Engineer: The target is a META domain-containing protein from Flavobacterium, possibly just one domain of it: MMNPKSLVIPFFTILTISSCEPTSIKNTETKSISNSGGAISLDITNKTWKITLINSESITGNPTDFYLKLNSSTSSFESKAGCNQIIGKFQLKDNYISFSNSVSTKMYCFETMKLEDAFLSILSNTSKYIVIDSTKFILLKDDIVVAQFELEK

The starting minibinder is: NDRSAIQARIEKLARAARKRIDELEASGGSRANARELRKLLAKLLLIRQRFRRSDDNDDDDRETLRELAEIRSTLLSIAAAIRKS

In silico complex, binder last:
Amino acid sequence: MMNPKSLVIPFFTILTISSCEPTSIKNTETKSISNSGGAISLDITNKTWKITLINSESITGNPTDFYLKLNSSTSSFESKAGCNQIIGKFQLKDNYISFSNSVSTKMYCFETMKLEDAFLSILSNTSKYIVIDSTKFILLKDDIVVAQFELEK
Amino acid sequence: NDRSAIQARIEKLARAARKRIDELEASGGSRANARELRKLLAKLLLIRQRFRRSDDNDDDDRETLRELAEIRSTLLSIAAAIRKS
Repeated sequence: MMNPKSLVIPFFTILTISSCEPTSIKNTETKSISNSGGAISLDITNKTWKITLINSESITGNPTDFYLKLNSSTSSFESKAGCNQIIGKFQLKDNYISFSNSVSTKMYCFETMKLEDAFLSILSNTSKYIVIDSTKFILLKDDIVVAQFELEK
Repeated sequence: NDRSAIQARIEKLARAARKRIDELEASGGSRANARELRKLLAKLLLIRQRFRRSDDNDDDDRETLRELAEIRSTLLSIAAAIRKS
């Protein structure tokens, strides 16, 4: 696996497209996590992000109840947008992100259940992210900002 | 009407940023320039969302116009850099 004579990154440039055929229009495959070729994947992984916007609603609640973490070593995420723990998998490629296999606890939390449902829908439907700076990124659906995150300090 | 003109300016800048991003992706151009253009696009999309929710307010509209002018200036600089590469 290391033939560093050629200085290229031979293996992961062609990293397995499972050749599934998700036939997304502009999206290519939701492939495994890329390394720092886009640099942007390293900017949002392995950090704790507080959720500051869900759709049109600004979030000022406790960061322990409104957060997202992306673990690059396991390609898994954990999150809360209310009282239920959400976990699942993610993939990053360039400016694209996808979330899959999301599982949530099922506590009934009247105050936050609309936000939780909205956030679960965002995770299922978002396809792009943009890192604005080292402390902030957004999720997009069709050029609409659907979520905003700020680095927890 | 002033707000309608501001909304149109936001949309025009967002289209220009997307167009340049698409051009870079199609030509295999600079990843750094594409990253900067995406940052500008993100700022524009956040301004658009904030502007649509806000009430008519001259001071807020003036600040929005200042932000748009800075974004336009940066967009033109990146566009010039793309033409040189």

Analyst: Every structure and binding outcome here is computed, not measured.

Engineer: The first step combines Arg31Glu, Lys39Gln, Leu46Ile and Arg53Asp in the binder's second helix. On the target, Arg31 grazes Gly37 and Asp94, Lys39 lies against Ile132, Leu46 against Ile138 and Val145, and Arg53 brushes Ser56. What happens?

Analyst: The calculation strongly disfavors it and finds no reliable pose. No single replacement can be blamed, and the start remains the running best.

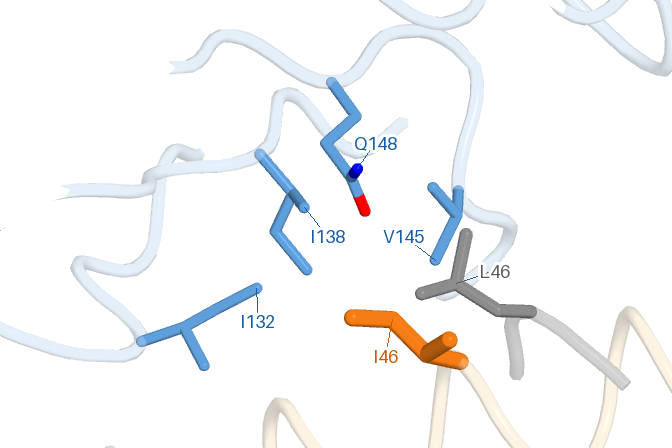
Leu46Ile near target Ile132, Ile138, Val145 and Gln148, with the old side chain gray, the new one orange and target residues blue. Only one of the repeated predictions is pictured each time, with dashes for its possible hydrogen bonds; the discussion ignores those that don't recur across predictions.

Engineer: What about Arg48Glu? The arginine hydrogen-bonds to the backbone of target Asp143.

Analyst: It is predicted to impair binding, and the placement becomes uncertain. Glutamate cannot donate that hydrogen bond, and the aspartate may repel it.

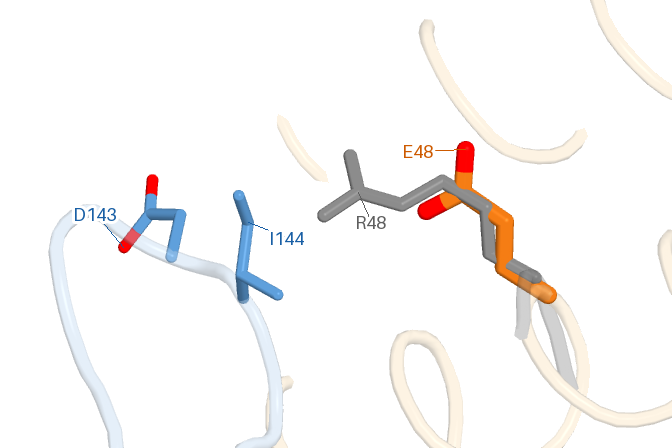
Arg48Glu, overlaid on the earlier pose, near target Asp143 and Ile144.

Engineer: Arg31Ala shortens the side chain that grazes target Gly37 and Asp94. Does that matter?

Analyst: The modelled interface is about as good as before. Alanine makes no lasting contact, so the arginine probably contributes little here. The start stays.

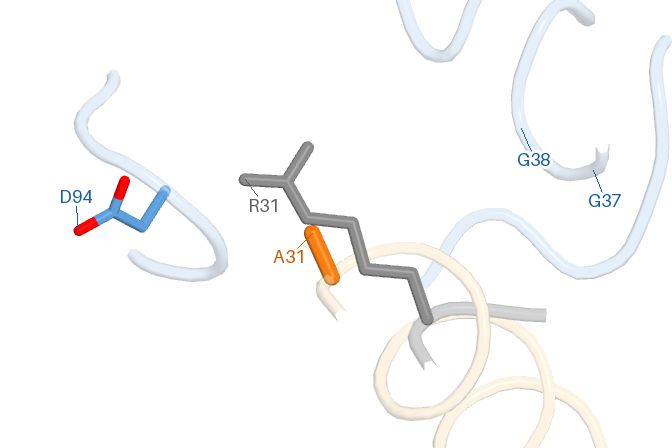
Arg31Ala near target Gly37, Gly38 and Asp94.

Engineer: And Ala42Gly? That alanine sits against target Ile130, Ile132 and Ile138.

Analyst: A large predicted gain makes this the running best. Glycine only skims those isoleucines, and binder Arg18 now lies near the like-charged target Lys128. Glycine usually costs helix stability, but removing the methyl may let this helix settle better against the target's strands.

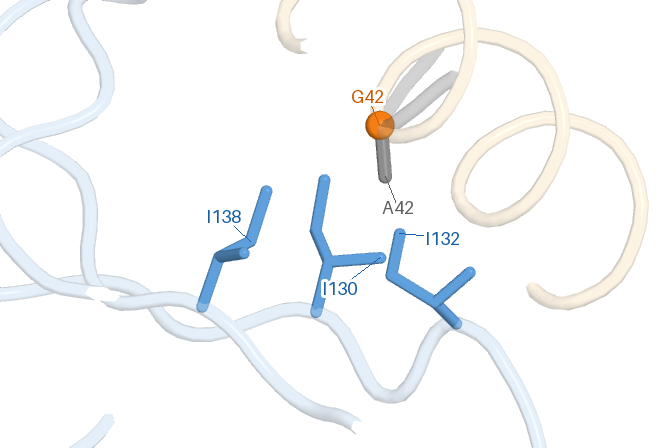
Ala42Gly near target Ile130, Ile132 and Ile138.

Engineer: Next come Lys39Arg and Leu41Lys. Lys39 rests on target Ile132, while Leu41 just reaches target Asp143.

Analyst: The modelled interface deteriorates, so neither is kept. Arg39 still meets Ile132, but Lys41 finds no stable partner. The binder shifts, losing Arg18's salt bridge to target Asp143 and Arg53's hydrogen bond to the target Ser56 backbone, which may explain the decline.

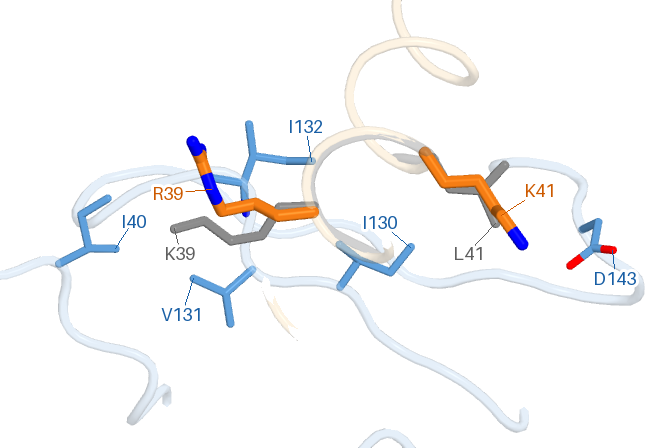
Lys39Arg and Leu41Lys near target Ile40, Ile130, Val131, Ile132 and Asp143.

Engineer: What of Arg18Gln, Lys43Asn, Leu46Ala and Arg53Ile? On the target, Arg18 pairs with Asp143, Lys43 contacts Ile132, Leu46 covers Ile132, Ile138 and Val145, and Arg53 bonds to Ser56.

Analyst: That is a large predicted loss, with no dependable pose. Removing polar links and hydrophobic bulk together probably leaves too little grip.

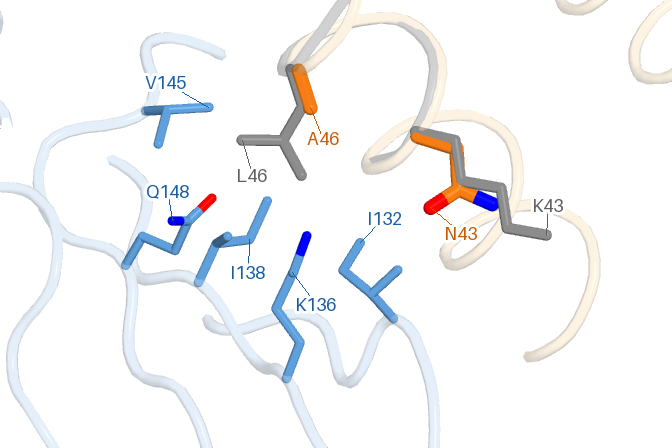
Leu46Ala and Lys43Asn, overlaid on the earlier pose, near target Ile132, Lys136, Ile138, Val145 and Gln148.

Engineer: Suppose Leu41Lys comes alone, replacing that light touch on target Asp143?

Analyst: It is disfavored by the calculation. Lys41 makes no consistent contact. Binder Arg38 gains hydrogen bonds to target Asn95 and the Tyr129 backbone, but binder Arg53 loses its bond to target Ser56. In these surroundings the lysine seems to add charge without finding a partner.

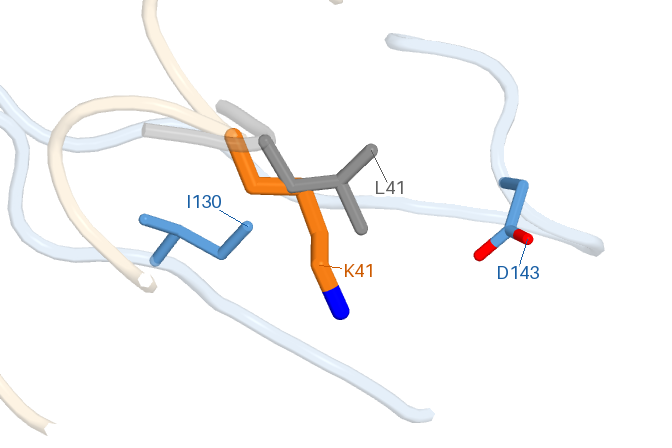
Leu41Lys near target Ile130 and Asp143.

Engineer: How does Leu46Phe fare, where leucine covers target Ile132, Ile138 and Val145?

Analyst: The modelled interface deteriorates sharply. The ring keeps both isoleucines and reaches target Lys136 and Gln148, but leaves Val145. Despite new contacts around target Leu53 and Ser58, binder Arg38 and Lys43 lose their packing. Phenylalanine probably fits this patch less well than leucine.

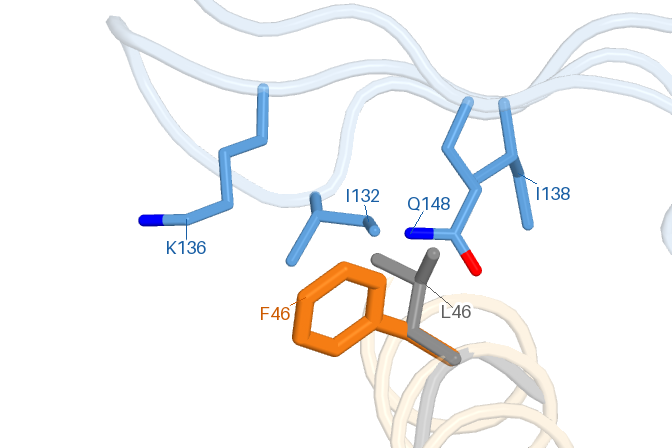
Leu46Phe near target Ile132, Lys136, Ile138 and Gln148, with the old binder overlaid on the new pose.

Engineer: Now Gln49Met with Arg53Lys. The old residues hydrogen-bond to the target backbone, at Asn55 and Ser56 respectively.

Analyst: The pair is predicted to improve binding and becomes the running best. Met49 nestles against target Leu53 and Val145, while Lys53 preserves the Ser56 bond. Extra hydrophobic contact is a plausible reason, though neither replacement appears alone.

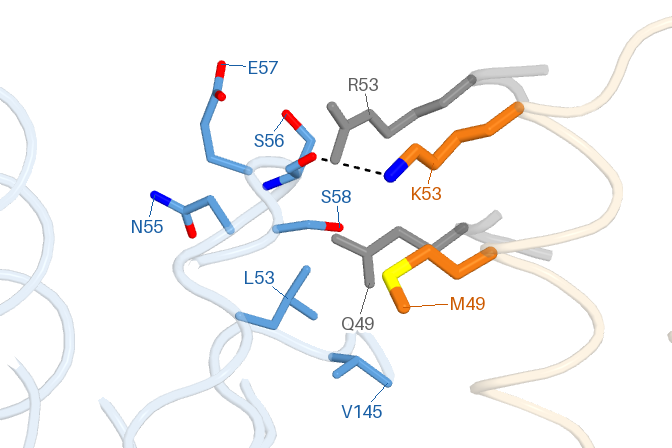
Gln49Met and Arg53Lys near target Leu53, Asn55, Ser56, Glu57, Ser58 and Val145.

Engineer: What does Leu41Lys do in this design, where the leucine has no regular target contact?

Analyst: It brings a large predicted loss and no trustworthy pose. The contacts don't explain the size of the effect.

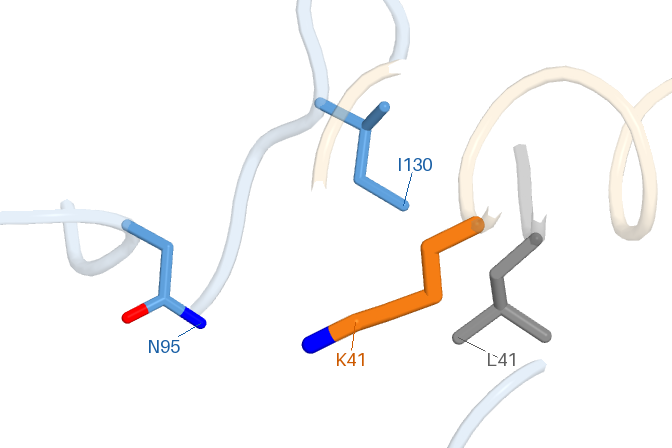
Leu41Lys, overlaid on the earlier pose, near target Asn95 and Ile130.

Engineer: In the first helix, Glu25 brushes target Asn95. What about Glu25Arg?

Analyst: Predicted binding is essentially unchanged, and the running best stays. The arginine holds no contact, suggesting this position is peripheral in this design.

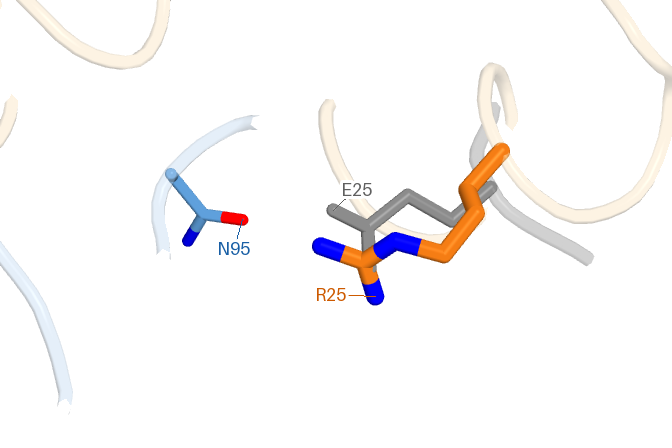
Glu25Arg near target Asn95.

Engineer: Take Glu25Ser, Arg35Phe, Lys39Arg and Gly42Pro together. On the target, Glu25 brushes Asn95, Arg35 meets Leu42, Lys39 meets Ile132, and Gly42 skims the three isoleucines.

Analyst: They are heavily disfavored by the calculation, which cannot place the binder with confidence. Proline is a suspect because it disrupts helices, but the other replacements may contribute.

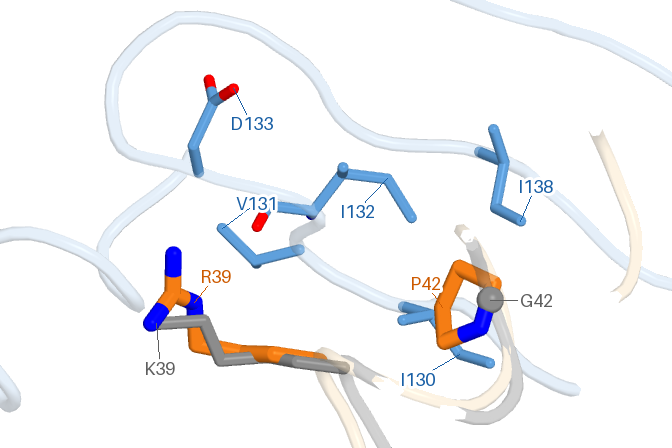
Gly42Pro and Lys39Arg, overlaid on the earlier pose, near target Ile130, Val131, Ile132, Asp133 and Ile138.

Engineer: And Arg18Met, Arg38Trp, Arg48His and Lys53Gln? Arg18 and Arg48 both bond to target Asp143, Arg38 leans on target Asn95, and Lys53 bonds to target Ser56.

Analyst: These are predicted to impair binding greatly. The pose moves, with Trp38 spreading over target Asn95, Tyr96, Lys128 and Ile130. Met18 merely rests on Asp143, His48 disengages and Gln53 hardly reaches Ser56. The added packing apparently cannot offset three lost polar links.

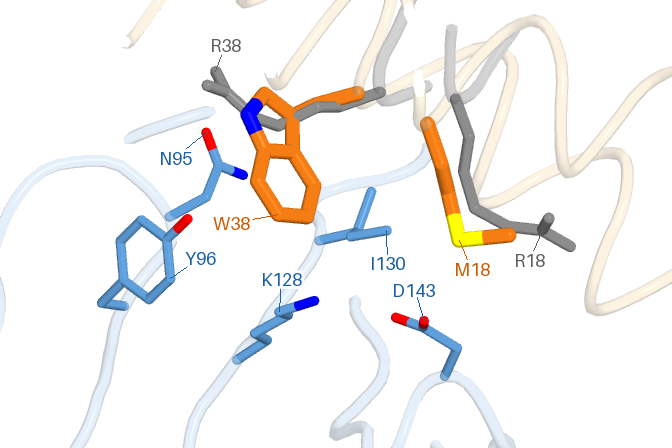
Arg38Trp and Arg18Met near target Asn95, Tyr96, Lys128, Ile130 and Asp143.

Engineer: What about Gly42Asn alone, where glycine skims target Ile130, Ile132 and Ile138?

Analyst: The predicted loss is large, and no convincing pose emerges. Since even alanine ranks well below glycine, there is probably little room here, and a polar amide suits isoleucines poorly.

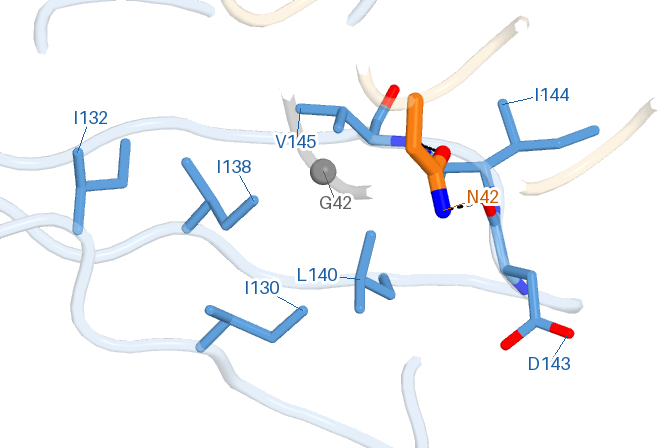
Gly42Asn near target Ile130, Ile132, Ile138, Leu140, Asp143, Ile144 and Val145.

Engineer: Next are Arg35Trp, Lys43Thr, Arg48His and Lys53Gln. On the target, the old residues contact Leu42, Ile132, and the backbones of Asp143 and Ser56, respectively.

Analyst: The modelled interface deteriorates badly and the binder shifts. Trp35 lies on target Ile40 and Ser41, while Thr43 scarcely reaches Ile132. Both backbone hydrogen bonds vanish, as does binder Arg31's salt bridge to target Asp94. Those losses probably outweigh the new packing.

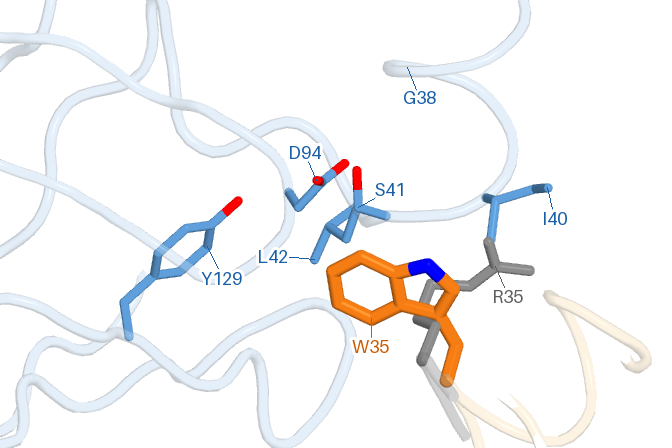
Arg35Trp near target Gly38, Ile40, Ser41, Leu42, Asp94 and Tyr129.

Engineer: How about Arg18Asn, Arg31Ala, Arg38Leu and Lys39Arg? Arg18 and Arg31 form salt bridges to target Asp143 and Asp94, while Arg38 and Lys39 rest on target Asn95 and Ile132.

Analyst: The calculation strongly disfavors them. In a shifted pose, Arg39 bonds to the Ile132 backbone, but Asn18 and Ala31 lack stable contacts and Leu38 only grazes target Asn95 and Ile130. Losing both salt bridges without a substitute may be the cost.

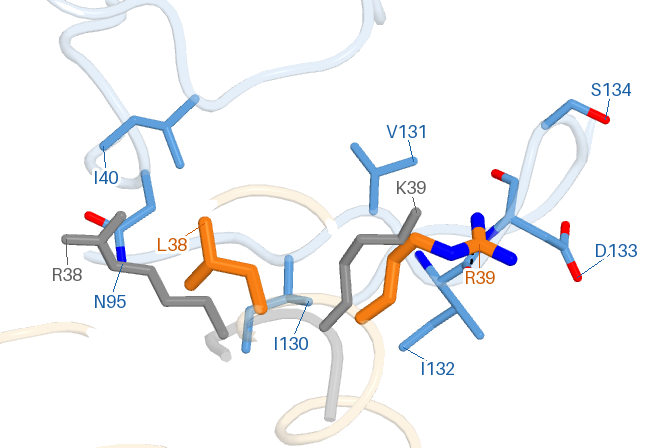
Lys39Arg and Arg38Leu near target Ile40, Asn95, Ile130, Val131, Ile132, Asp133 and Ser134.

Engineer: Consider Arg18Asn, Glu25Arg, Arg38Leu and Leu41Lys. Arg18 pairs with target Asp143, Glu25 and Arg38 touch target Asn95, and Leu41 has no regular contact.

Analyst: The modelled interface improves, and all four enter the running best. Asn18 hydrogen-bonds to Asp143, Arg25 hydrogen-bonds to Asn95, and Leu38 lies against Asn95. Lys41 rests on target Ile130 and takes over the Asp143 salt bridge, despite the nearby target Lys128. Removing Arg18 and Arg38 may relieve the crowding of positive charge, letting in a lysine that is disfavored alone. The credit belongs to the combination.

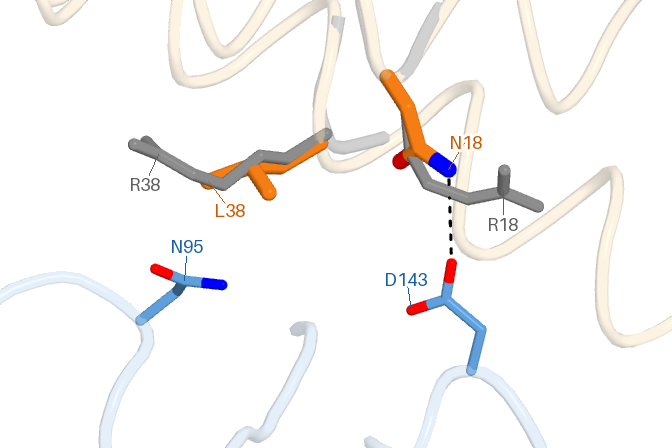
Arg38Leu and Arg18Asn near target Asn95 and Asp143, with the old binder overlaid on the new pose.

Engineer: What of Lys39Glu, Gly42Asn, Leu45Phe and Arg48Ser? On the target, Lys39 and Gly42 skim the strand around Ile130 and Ile132, Leu45 contacts Leu140 and Asp143, and Arg48 bonds to the Asp143 backbone.

Analyst: A large predicted loss follows, without a reliable pose. Gly42Asn does that alone in an earlier design, so this says little about the other three.

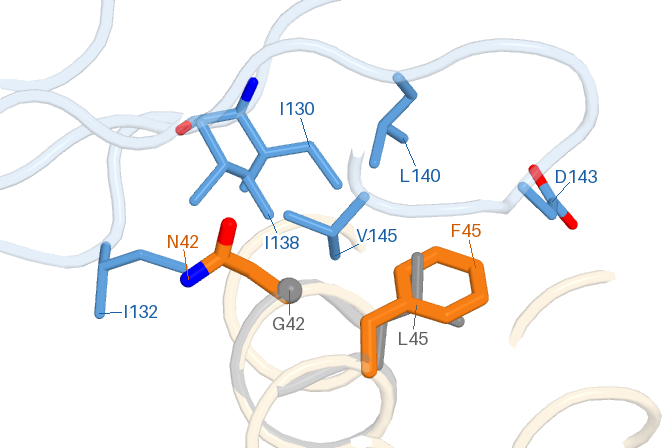
Leu45Phe and Gly42Asn, overlaid on the earlier pose, near target Ile130, Ile132, Ile138, Leu140, Asp143 and Val145.

Engineer: And Ala32Pro in the second helix with Leu76Glu in the third? Neither old residue makes steady contact with the target.

Analyst: They are predicted to impair binding severely. Neither new residue engages the target, yet the pose moves and binder Asn18 and Arg25 lose their hydrogen bonds. Proline, or a charge replacing leucine, may disturb the binder's own fold.

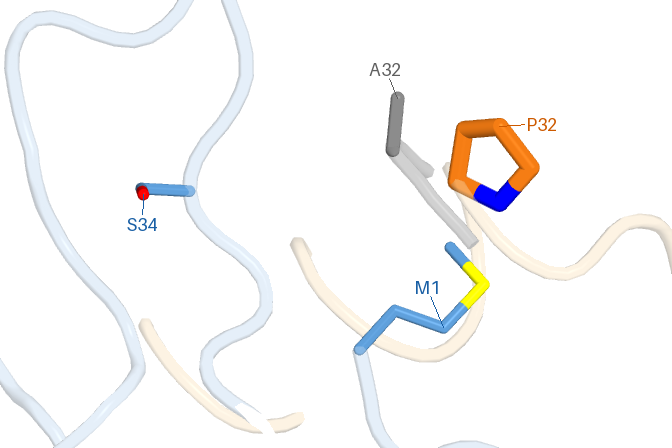
Ala32Pro with target Met1 and Ser34.

Engineer: Which design is best overall?

Analyst: The one carrying Arg18Asn, Glu25Arg, Arg38Leu, Leu41Lys, Ala42Gly, Gln49Met and Arg53Lys, a large predicted gain over the start with a confidently modelled interface: NDRSAIQARIEKLARAANKRIDELRASGGSRANARELLKLKGKLLLIRMRFRKSDDNDDDDRETLRELAEIRSTLLSIAAAIRKS

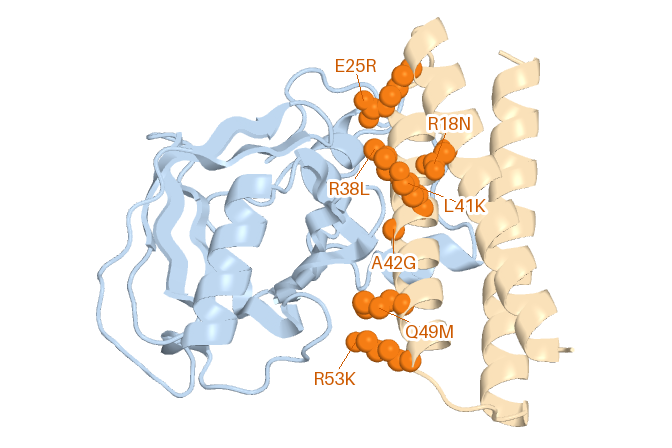
The final complex, with the target pale blue, the binder pale orange and side chains that differ from the start as orange spheres.

Engineer: So what does this target want from a binder?

Analyst: The predictions favor a helix lying close against the target's hydrophobic strands. Binder position 42 does best as glycine, facing target Ile130, Ile132 and Ile138. Flexible nonpolar side chains supply the packing: Leu45 on target Leu140, Leu46 on target Ile132, Ile138 and Val145, and Met49 on target Leu53 and Val145.

Around that patch, they favor hydrogen-bond donors: binder Arg48 and Lys53 for the backbones of target Asp143 and Ser56. Binder Asn18 and Lys41 engage Asp143 while Arg25 and Leu38 meet target Asn95, but these four are favored only as a set.

They argue against larger residues at binder position 42, phenylalanine at 46, glutamate at 48 and Lys41 on its own. Combinations that put proline in the second helix or trade polar links for aromatic bulk are also disfavored.